Nanobody substitutions against an archaeal DUF3227 protein

The target is a DUF3227 domain-containing protein from a Candidatus Bathyarchaeota archaeon: MKNKEFDEILLQVIEQSFAQIGRSMGKVVYHYLERDFSVSRKRIPMNTRTFSACLKAIFGEGTQVLIEMLIVEKLYAEIDTRLQTREDYNFSDYVKKARKIYITKK

The starting nanobody, numbered sequentially along the chain like the target, is: EVQLVESGGGLVQPGGSLRLSCTASGMIFDVLLMGWYRQAPGNQRELAATIMGNGYTAYADSVKGRFTISRDKNTVYLQMNSLKPEDTAVYYCHLLQPDDDLPLFNYWGQGTQVTVSS

Computed backbone of the complex, before any changes:
């Protein structure tokens, strides 16, 4: 269904974003996410705040935001939607908005 | 292990320019990030600029338009233009990579002082 399709898109976008940074990036992040936060890769779409906390723990806040915005930019491009950045939005806010937009498309 | 050697710091008047460089040597695998952090007296170390392994760059809001990060293999540069007194800090080179397995390591340079004063 569209909700499950969106989850798959988000996971693909995260993988592509990590591959752009380095070929080991995904392997490293998924390892620490599961080990330290008990979230498997497939559960990221329902655990975006925890995913964000994991990135912060690994990379620090400034770099975390950079990685998250790379993901967000790719996500919005993938669902064919113009990204409008907002200072009050965190990663989970962008994902939630993108999901709503995707699900309500024809 | 990885060693980071910085250079290019110094004393400059407001409005001036400096170019920092940092060369990484040792066991270089799959560099995820290189970058520059800075720490002014009494403050926490903060990100100034970073460049990812694929060449994407990001900047702190306080330096956007004035600082430019670039990378050539294992050397990272920070061009700092239109310097202000509030840019005064110790600047640290940073490199993030996994070891040859999974452990992720942050490497830091010794720091180079940048002082912007009339």
């Amino acid at each position: 269904m569209k909700n499950k399709e969106f989850d798959e898109i988000l996971l693909q976008v995260i993988e592509q974003s990590f591959a752009q940074i380095g070929r080991s990036m995904g392997k490293v992040v998924y390892h620490y996410l599961e080990r330290d936060f008990s979230v498997s890769r497939k559960r990221i779409p329902m655990n975006t705040r925890t995913f964000s906390a994991c990135l912060k723990a690994i990379f620090g806040e400034g770099t975390q935001v950079l990685i998250e915005m790379l993901i967000v930019e790719k996500l919005y491009a993938e669902i064919d939607t113009r990204l409008q950045t907002r200072e009050d939005y965190n990663f989970s806010d962008y994902v939630k908005k993108a999901r709503k937009i995707y699900i309500t498309k024809k | 292990e990885v060693q980071l050697v910085e250079s290019g710091g110094g004393l400059v008047q407001p409005g001036g320019s400096l170019r920092l460089s940092c060369t990484a040597s040792g066991m270089i695998f799959d560099v995820l990030l290189m970058g520059w952090y800075r720490q002014a007296p009494g403050n926490q170390r903060e990100l100034a600029a970073t460049i990812m392994g694929n060449g994407y760059t990001a900047y702190a809001d306080s330096v956007k338009g004035r600082f430019t990060i670039s990378r050539d293999k294992n050397t990272v540069y920070l061009q700092m233009n239109s310097l202000k007194p509030e840019d005064t800090a110790v600047y640290y080179c940073h490199l993030l990579q996994p070891d040859d397995d999974l452990p992720l390591f942050n490497y830091w340079g010794q720091g180079t002082q940048v002082t912007v004063s009339s």

All structures and binding outcomes here come from prediction, and none has been measured.

The nanobody's Leu104, in CDR3, lies against Val28, Tyr32 and Ile58 of the target. Is predicted binding preserved in the L104F mutant? No, it is greatly reduced. The mutant cannot be placed reliably on the target, so there are no new contacts to read. A likely reason is that this hydrophobic site accommodates a branched leucine but not a larger, rigid ring. The starting design remains the parent, the best so far on which each mutant is built.

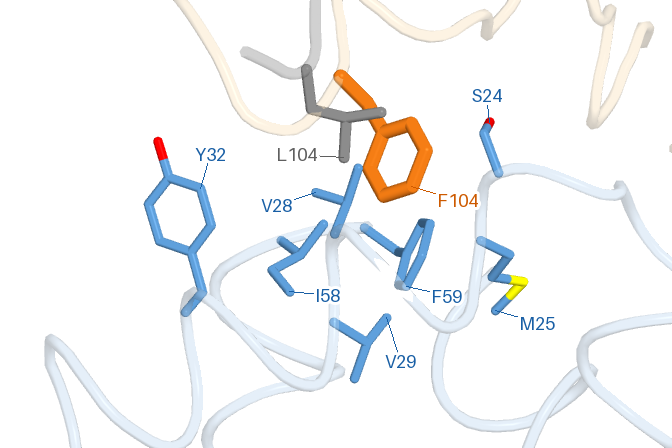
L104F near target Val28, Tyr32 and Ile58, with the old side chain gray, the new one orange and target residues blue. Each close-up shows one of several predicted models, with close polar atoms joined by dashes; only those that persist from model to model count as bonds in the text.

Pro103, also in CDR3, only grazes the target's Tyr32. The P103I mutant and the parent are predicted to bind about equally: true or false? False; the mutant is predicted to bind better. Ile103 brushes target His31, Tyr32 and Arg35, too lightly to explain the gain. Removing proline's backbone constraint may let the loop settle more comfortably. P103I is carried forward.

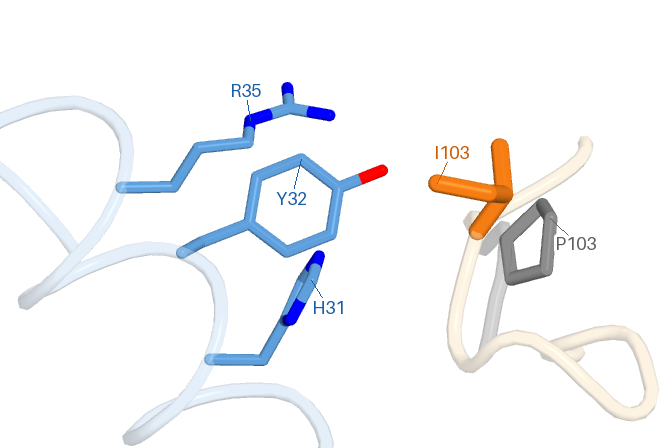
P103I with target His31, Tyr32 and Arg35.

Phe105 in CDR3 makes no consistent contact with the target. Is modelled complex formation favoured or disfavoured by F105L? Neither; it is essentially unaffected. Leu105 also stays clear of the target, which probably explains why the smaller hydrophobic side chain serves as well. The parent keeps Phe105.

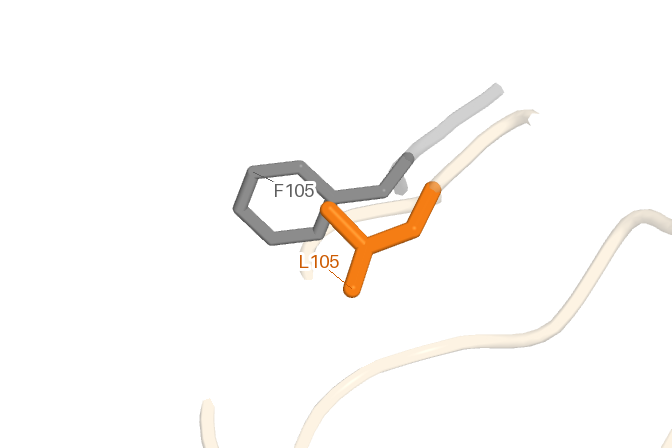
F105L, with no target residue near enough to be drawn.

Leu32 in CDR1 rests against the target's Met25 and Phe59. Is L32I favourable or unfavourable for predicted binding? Neither; it looks neutral. Isoleucine reaches the same partners, suggesting that this greasy patch accepts either branching pattern in a side chain of this size. Leu32 stays.

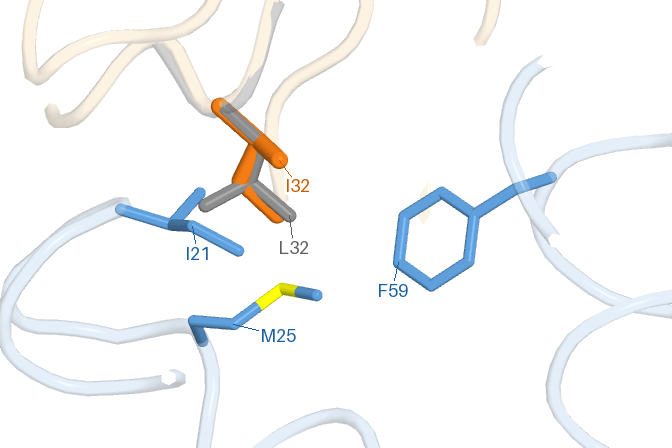
L32I with target Ile21, Met25 and Phe59.

Met52 in CDR2 sits among the target's Ile21, Leu66 and Ile67. Is predicted binding preserved in the M52L mutant? It is preserved and improved. Leu52 holds on to Ile21 and Leu66, though not Ile67, and the nanobody's Asp30 picks up a contact with target Gly22. Leucine is more compact and less flexible than methionine, so it may fit between these helical side chains with less loss of freedom. This mutant becomes the parent.

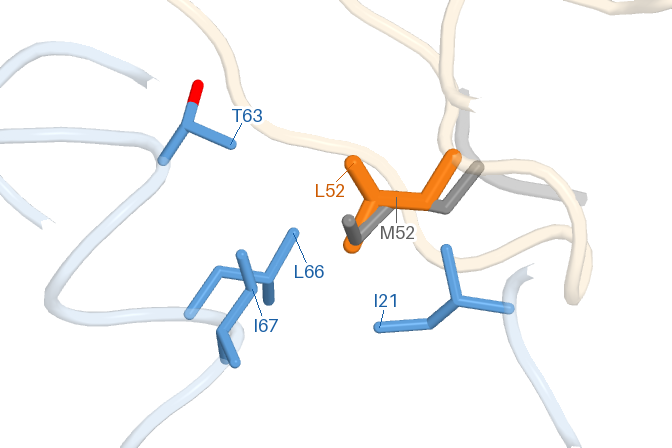
M52L with target Ile21, Leu66 and Ile67.

Asp30 in CDR1 touches target Gly22 and Ser24, and hydrogen-bonds to the Ser24 side chain and the backbone of Arg23 and Ser24. Asn54 in CDR2 leans on target Gln20 and Ile21. A mutant with D30E and N54G is expected to bind about as well as the parent: true or false? False; it is predicted to bind better. Glu30 keeps the hydrogen bonds and adds contact with Arg23. Gly54 barely reaches its old partners, but the nanobody's Tyr56 now hydrogen-bonds to Gln20. Glycine may ease the CDR2 turn, although this mutant cannot separate the two effects. Both substitutions are kept.

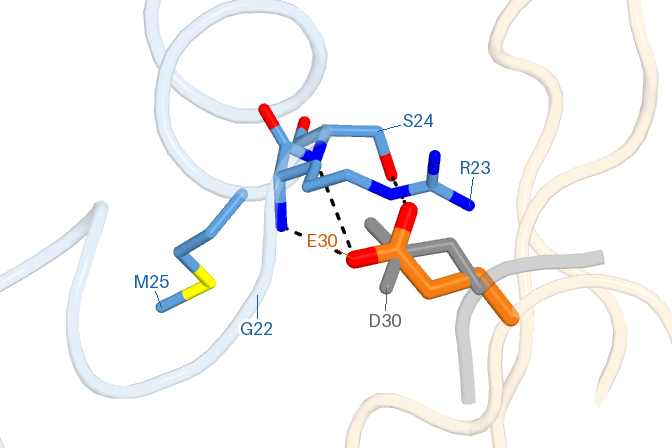
D30E with target Gly22, Arg23 and Ser24.

Gly53 in CDR2 skims target Gln20 and Ile21. In CDR3, Pro98 touches target Val28, and Leu102 lies along Lys27, Val28 and His31. Do G53L, P98Q and L102N together favour or disfavour the modelled complex? They strongly disfavour it, and no dependable bound arrangement emerges. Polar amides replace nonpolar groups beside Val28, while leucine adds bulk to CDR2, and any of these could be responsible. None is adopted.

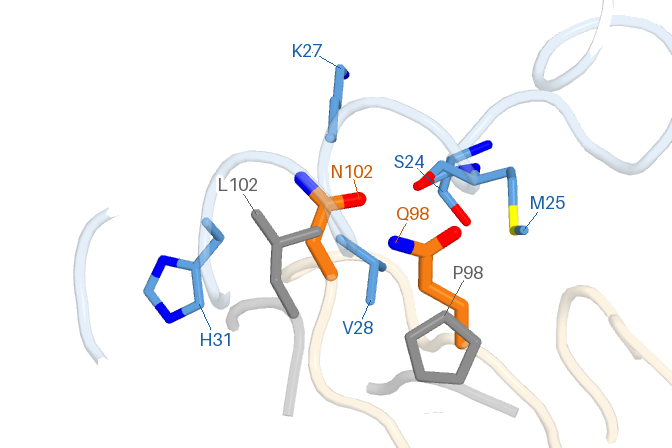
L102N and P98Q overlaid on the parent's pose, with target Lys27, Val28 and His31.

The nanobody's Glu30 contacts target Gly22 and both touches and hydrogen-bonds to Arg23 and Ser24. Its CDR1 neighbour Leu33 rests on target Phe59, and Gly53 skims Gln20 and Ile21. Is the combination of E30D, L33N and G53A favourable or unfavourable for predicted binding? Favourable. Asp30 gives up the backbone hydrogen bonds, but forms a salt bridge with Arg23 and still bonds to Ser24. Asn33 lightly touches Phe59 and Thr63, and Ala53 just reaches Ile21 and Gly22. The nanobody's Leu32 gains contact with Ser24, Val28 and Phe59, while its Tyr56 loses the bond to Gln20 and its Leu102 leaves Val28. CDR1 may be better seated, but no single substitution can take the credit. All three enter the parent.

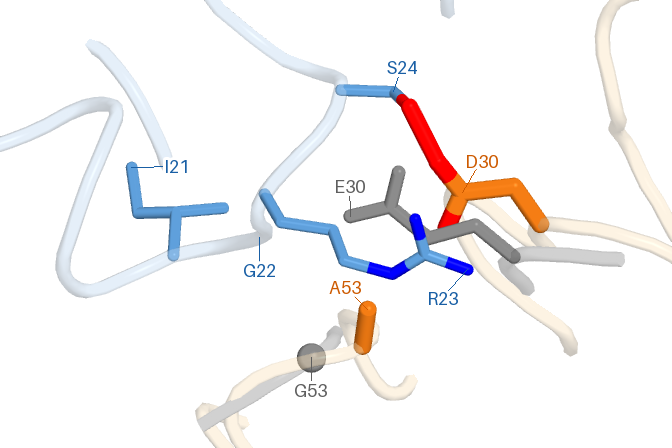
E30D and G53A with target Ile21, Gly22, Arg23 and Ser24.

The nanobody's Leu32 now meets target Ser24, Val28 and Phe59, and Leu96 in CDR3 covers target Ile58 and Phe59. Is predicted binding preserved with L32Y and L96E? No, it falls sharply, and the model finds no convincing complex. Tyrosine may crowd the patch around Phe59, and glutamate would bury a charge against nonpolar side chains. Either could be enough. Both leucines stay.

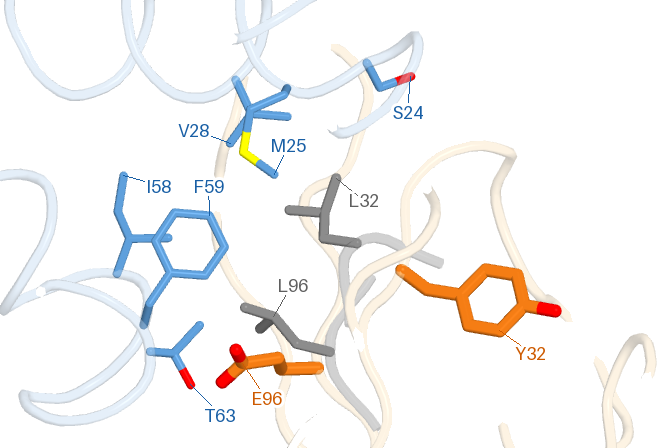
L96E and L32Y overlaid on the parent's pose, with target Val28, Ile58 and Phe59.

The nanobody's Ile103 makes only glancing contact with target Tyr32 and Arg35. The reversion I103P leaves predicted binding about the same: true or false? False; the mutant is predicted to bind worse. Pro103 grazes only Tyr32, and the nanobody's Leu102 regains target Val28. The contacts again explain little, but isoleucine has now outperformed proline in two backgrounds, consistent with an effect on loop shape. Ile103 is retained.

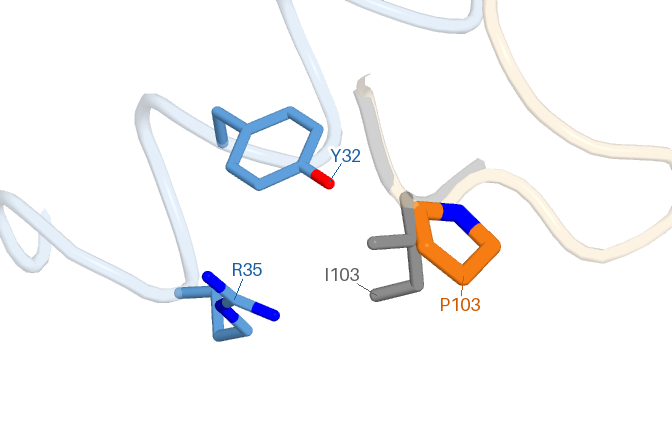
I103P with target Tyr32 and Arg35.

In the current parent, Leu52 nestles against target Ile21, Leu66 and Ile67. Is modelled complex formation favoured or disfavoured by L52Y? Strongly disfavoured. Tyr52 keeps Ile21 but exchanges the other partners for Phe59 and Thr63. The nanobody's Thr50 loses its contact and hydrogen bond with Thr63, and its framework Leu47 leaves target Gly62. The ring seems too large for the leucine's place and appears to disturb its neighbours. The parent is unchanged.

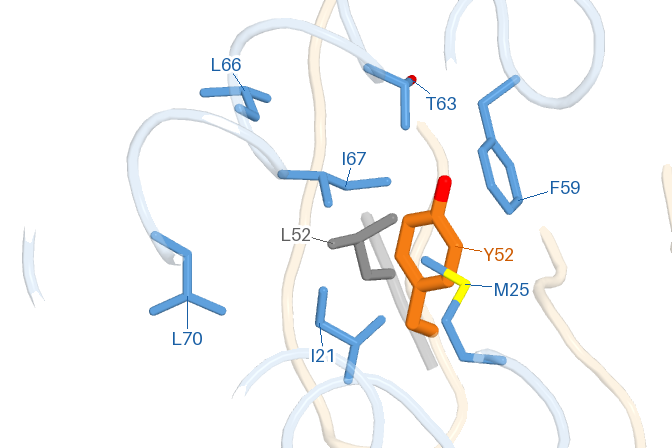
L52Y with target Ile21, Phe59, Thr63, Leu66 and Ile67.

In CDR2, Thr50 touches and hydrogen-bonds to target Thr63, while Tyr56 spreads across Ile21, Leu66 and Leu70. Are T50D and Y56Q together favourable or unfavourable for predicted binding? Neither; the pair looks neutral. Asp50 still bonds to Thr63 and Gln56 reaches the same residues as tyrosine, although the nanobody's Leu52 loses target Ile67. Both positions seem to tolerate a replacement that does a similar job, unless opposing effects cancel. Neither substitution is carried forward.

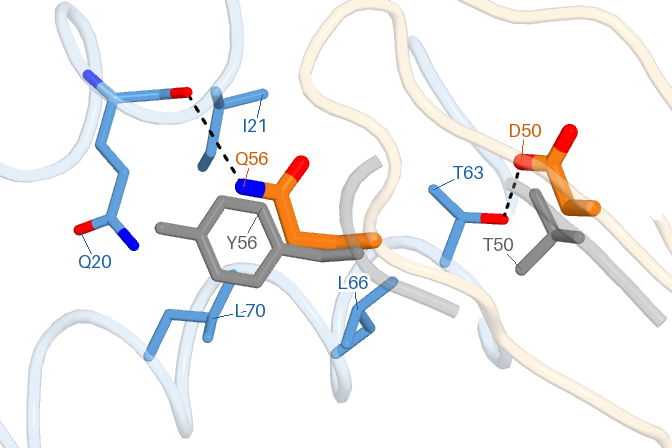
Y56Q and T50D with target Ile21, Thr63, Leu66 and Leu70.

The nanobody's Asp30 sits against target Arg23 and Ser24, with a salt bridge to the first and a hydrogen bond to the second. Is predicted binding preserved with D30E alone? Yes, essentially preserved. Glu30 trades the salt bridge for hydrogen bonds to the backbone of both residues, and the nanobody's Leu32 slips off Ser24 and Val28. Either acid apparently suits this spot, where a target loop runs into a helix. That hints that the earlier gains involving position 30 owed more to the accompanying substitutions. Asp30 stays.

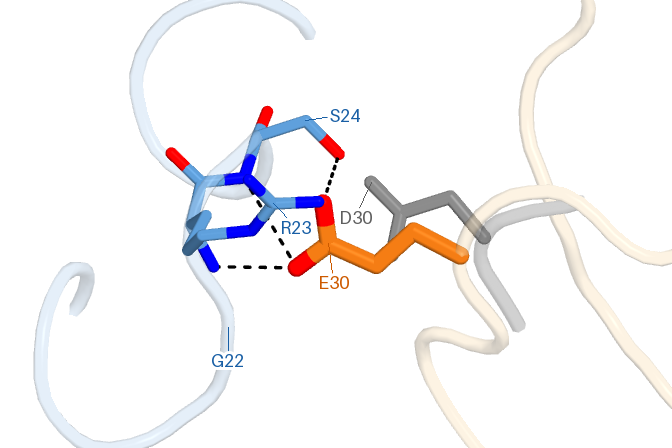
D30E with target Gly22, Arg23 and Ser24.

The nanobody's Leu52 contacts target Ile21, Leu66 and Ile67, its Leu96 contacts Ile58 and Phe59, and Asp101 in CDR3 just brushes His31. A mutant with L52S, L96V and D101E is expected to match the parent in binding: true or false? False; it is predicted to bind far worse, with no trustworthy placement on the target. Shortening both leucines plausibly leaves hydrophobic surface uncovered, though the share of each substitution, including D101E, is unknown. All three are discarded.

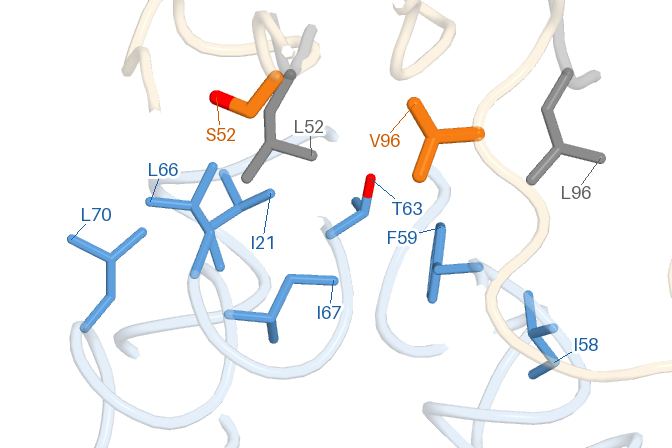
L52S and L96V overlaid on the parent's pose, with target Ile21, Ile58, Phe59, Leu66 and Ile67.

The nanobody's Leu32 lies against target Ser24, Val28 and Phe59. Does L32F favour or disfavour the modelled complex? It disfavours it. Phe32 keeps those partners and adds Gly22 and Met25, and the nanobody's Ala53 settles against Ile21. However, the nanobody's Asp30 loses its salt bridge to Arg23 and its close fit against Arg23 and Ser24, shifting toward Gly22 and the Arg23 backbone. Glu30 managed without the salt bridge, so that loss alone is a poor explanation. More likely, the ring pushes CDR1 out of position despite touching more of the target. Leu32 is kept.

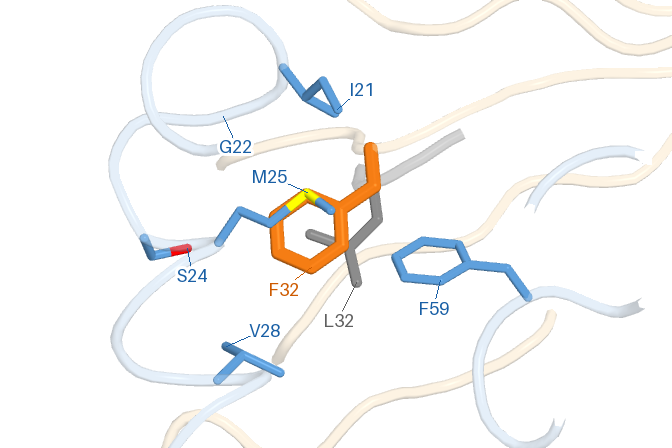
L32F with target Gly22, Ser24, Met25, Val28 and Phe59.

The nanobody's Gly54 forms a backbone-to-backbone hydrogen bond with target Ile21. Its Leu102 lies along Lys27 and His31 and bonds through its backbone to Tyr32. Are G54Q and L102N together favourable or unfavourable for predicted binding? Strongly unfavourable. Gln54 touches Gln20 and Ile21 without the backbone bond, and Asn102 retains only Lys27. The nanobody's Leu32 also loses Val28, its Leu52 loses Ile67, and its Thr50 no longer bonds to Thr63. Both mutants containing L102N have fared badly, which casts suspicion on it, but losing glycine's flexibility could matter too. The parent stands.

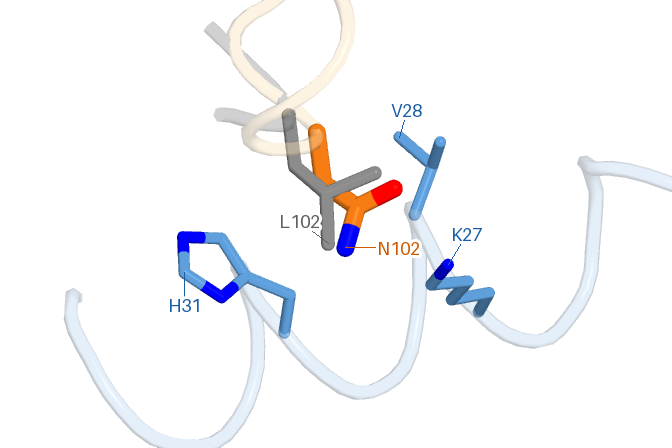
L102N with target Lys27, Val28 and His31.

Pro98 in CDR3 rests on the target's Val28. Is predicted binding preserved in the P98V mutant? It is preserved and improved. Val98 touches the same residue, while the nanobody's Asp30 and Leu32 sit less closely against Ser24 and Leu32 leaves Val28. These contacts do not account for the gain. Valine may offer a similarly small nonpolar surface on a less constrained backbone. This mutant becomes the parent.

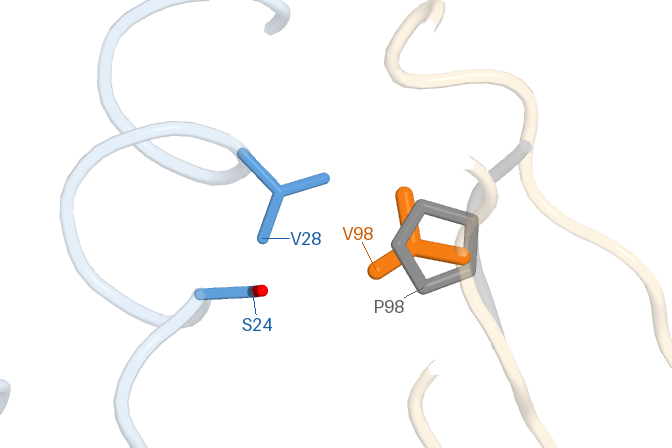
P98V with target Ser24 and Val28.

With Val98 in place, the nanobody's Leu52 still contacts target Ile21, Leu66 and Ile67. In this background, the L52Y mutant and the parent are predicted to bind about equally: true or false? False; the mutant is predicted to bind far worse. Tyr52 touches Ile21, Thr63 and Ile67 but misses Leu66. Framework Tyr37 and Leu47 engage target Thr63, and the nanobody's Leu32 moves from Phe59 to Val28, while its Asp30 loses Arg23. The details differ from before, but the ring again seems to force a rearrangement across the interface. Leu52 remains.

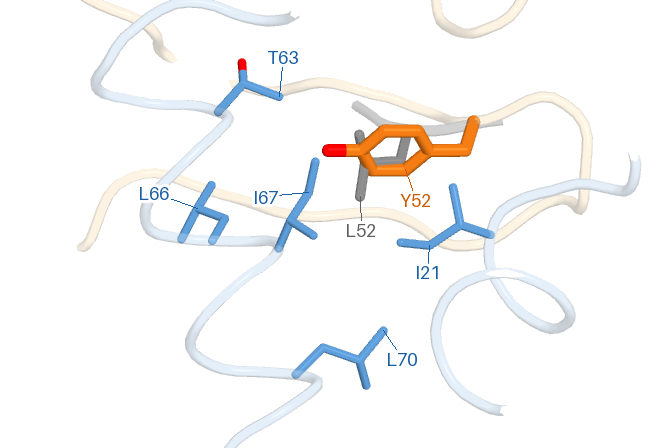
L52Y with target Ile21, Thr63, Leu66 and Ile67.

Asn33 in CDR1 only lightly touches target Phe59 and Thr63. Is modelled complex formation favoured or disfavoured by N33A? Disfavoured. Ala33 has no lasting contact with the target, although the nanobody's Leu32 regains Val28. Asparagine may fill space or support the loop in a way that a methyl group cannot, but its contacts are too faint to settle the matter. Asn33 is kept.

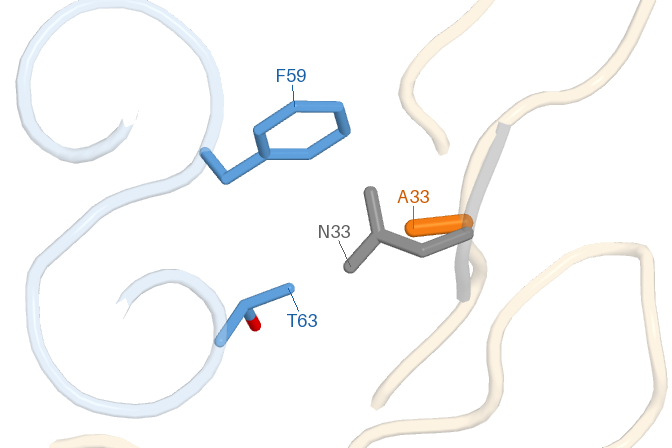
N33A with target Phe59 and Thr63.

The best design overall carries L33N, M52L, G53A, N54G, P98V and P103I. It is predicted to bind far better than the starting nanobody, with a confidently modelled interface, and its sequence is: EVQLVESGGGLVQPGGSLRLSCTASGMIFDVLNMGWYRQAPGNQRELAATILAGGYTAYADSVKGRFTISRDKNTVYLQMNSLKPEDTAVYYCHLLQVDDDLILFNYWGQGTQVTVSS

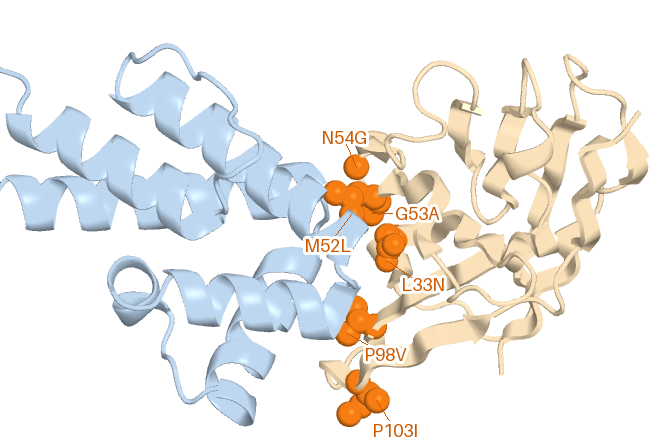
The final complex, with the target pale blue, the nanobody pale orange and the side chains that differ from the start shown as orange spheres.

Against this largely helical surface, the predictions favour medium-sized aliphatic side chains at the hydrophobic sites. They favour leucine at nanobody position 52 for target Ile21, Leu66 and Ile67, leucine or isoleucine at 32 for Phe59, and valine at 98 for Val28. Leu104 covers target Tyr32 and Ile58. Leu96, on Ile58 and Phe59, and Leu102, along Lys27 and His31, also look worth keeping, although they were replaced only in combinations.

Around these sites, the predictions favour an acid at nanobody position 30 for target Arg23 and Ser24, and are consistent with a hydrogen-bonding side chain at 50 for Thr63 and a long one at 56 over Leu66 and Leu70. The best design pairs Ala53 with Gly54, whose backbone bonds to Ile21. Isoleucine is preferred to proline at 103 and asparagine to alanine at 33, even though both make little contact.

What the predictions most clearly disfavour is an aromatic ring in place of leucine at 32, 52 or 104. With less certainty, they also argue against shortening the side chains at 52, 96 and 102 or putting polar or charged groups on the hydrophobic patches.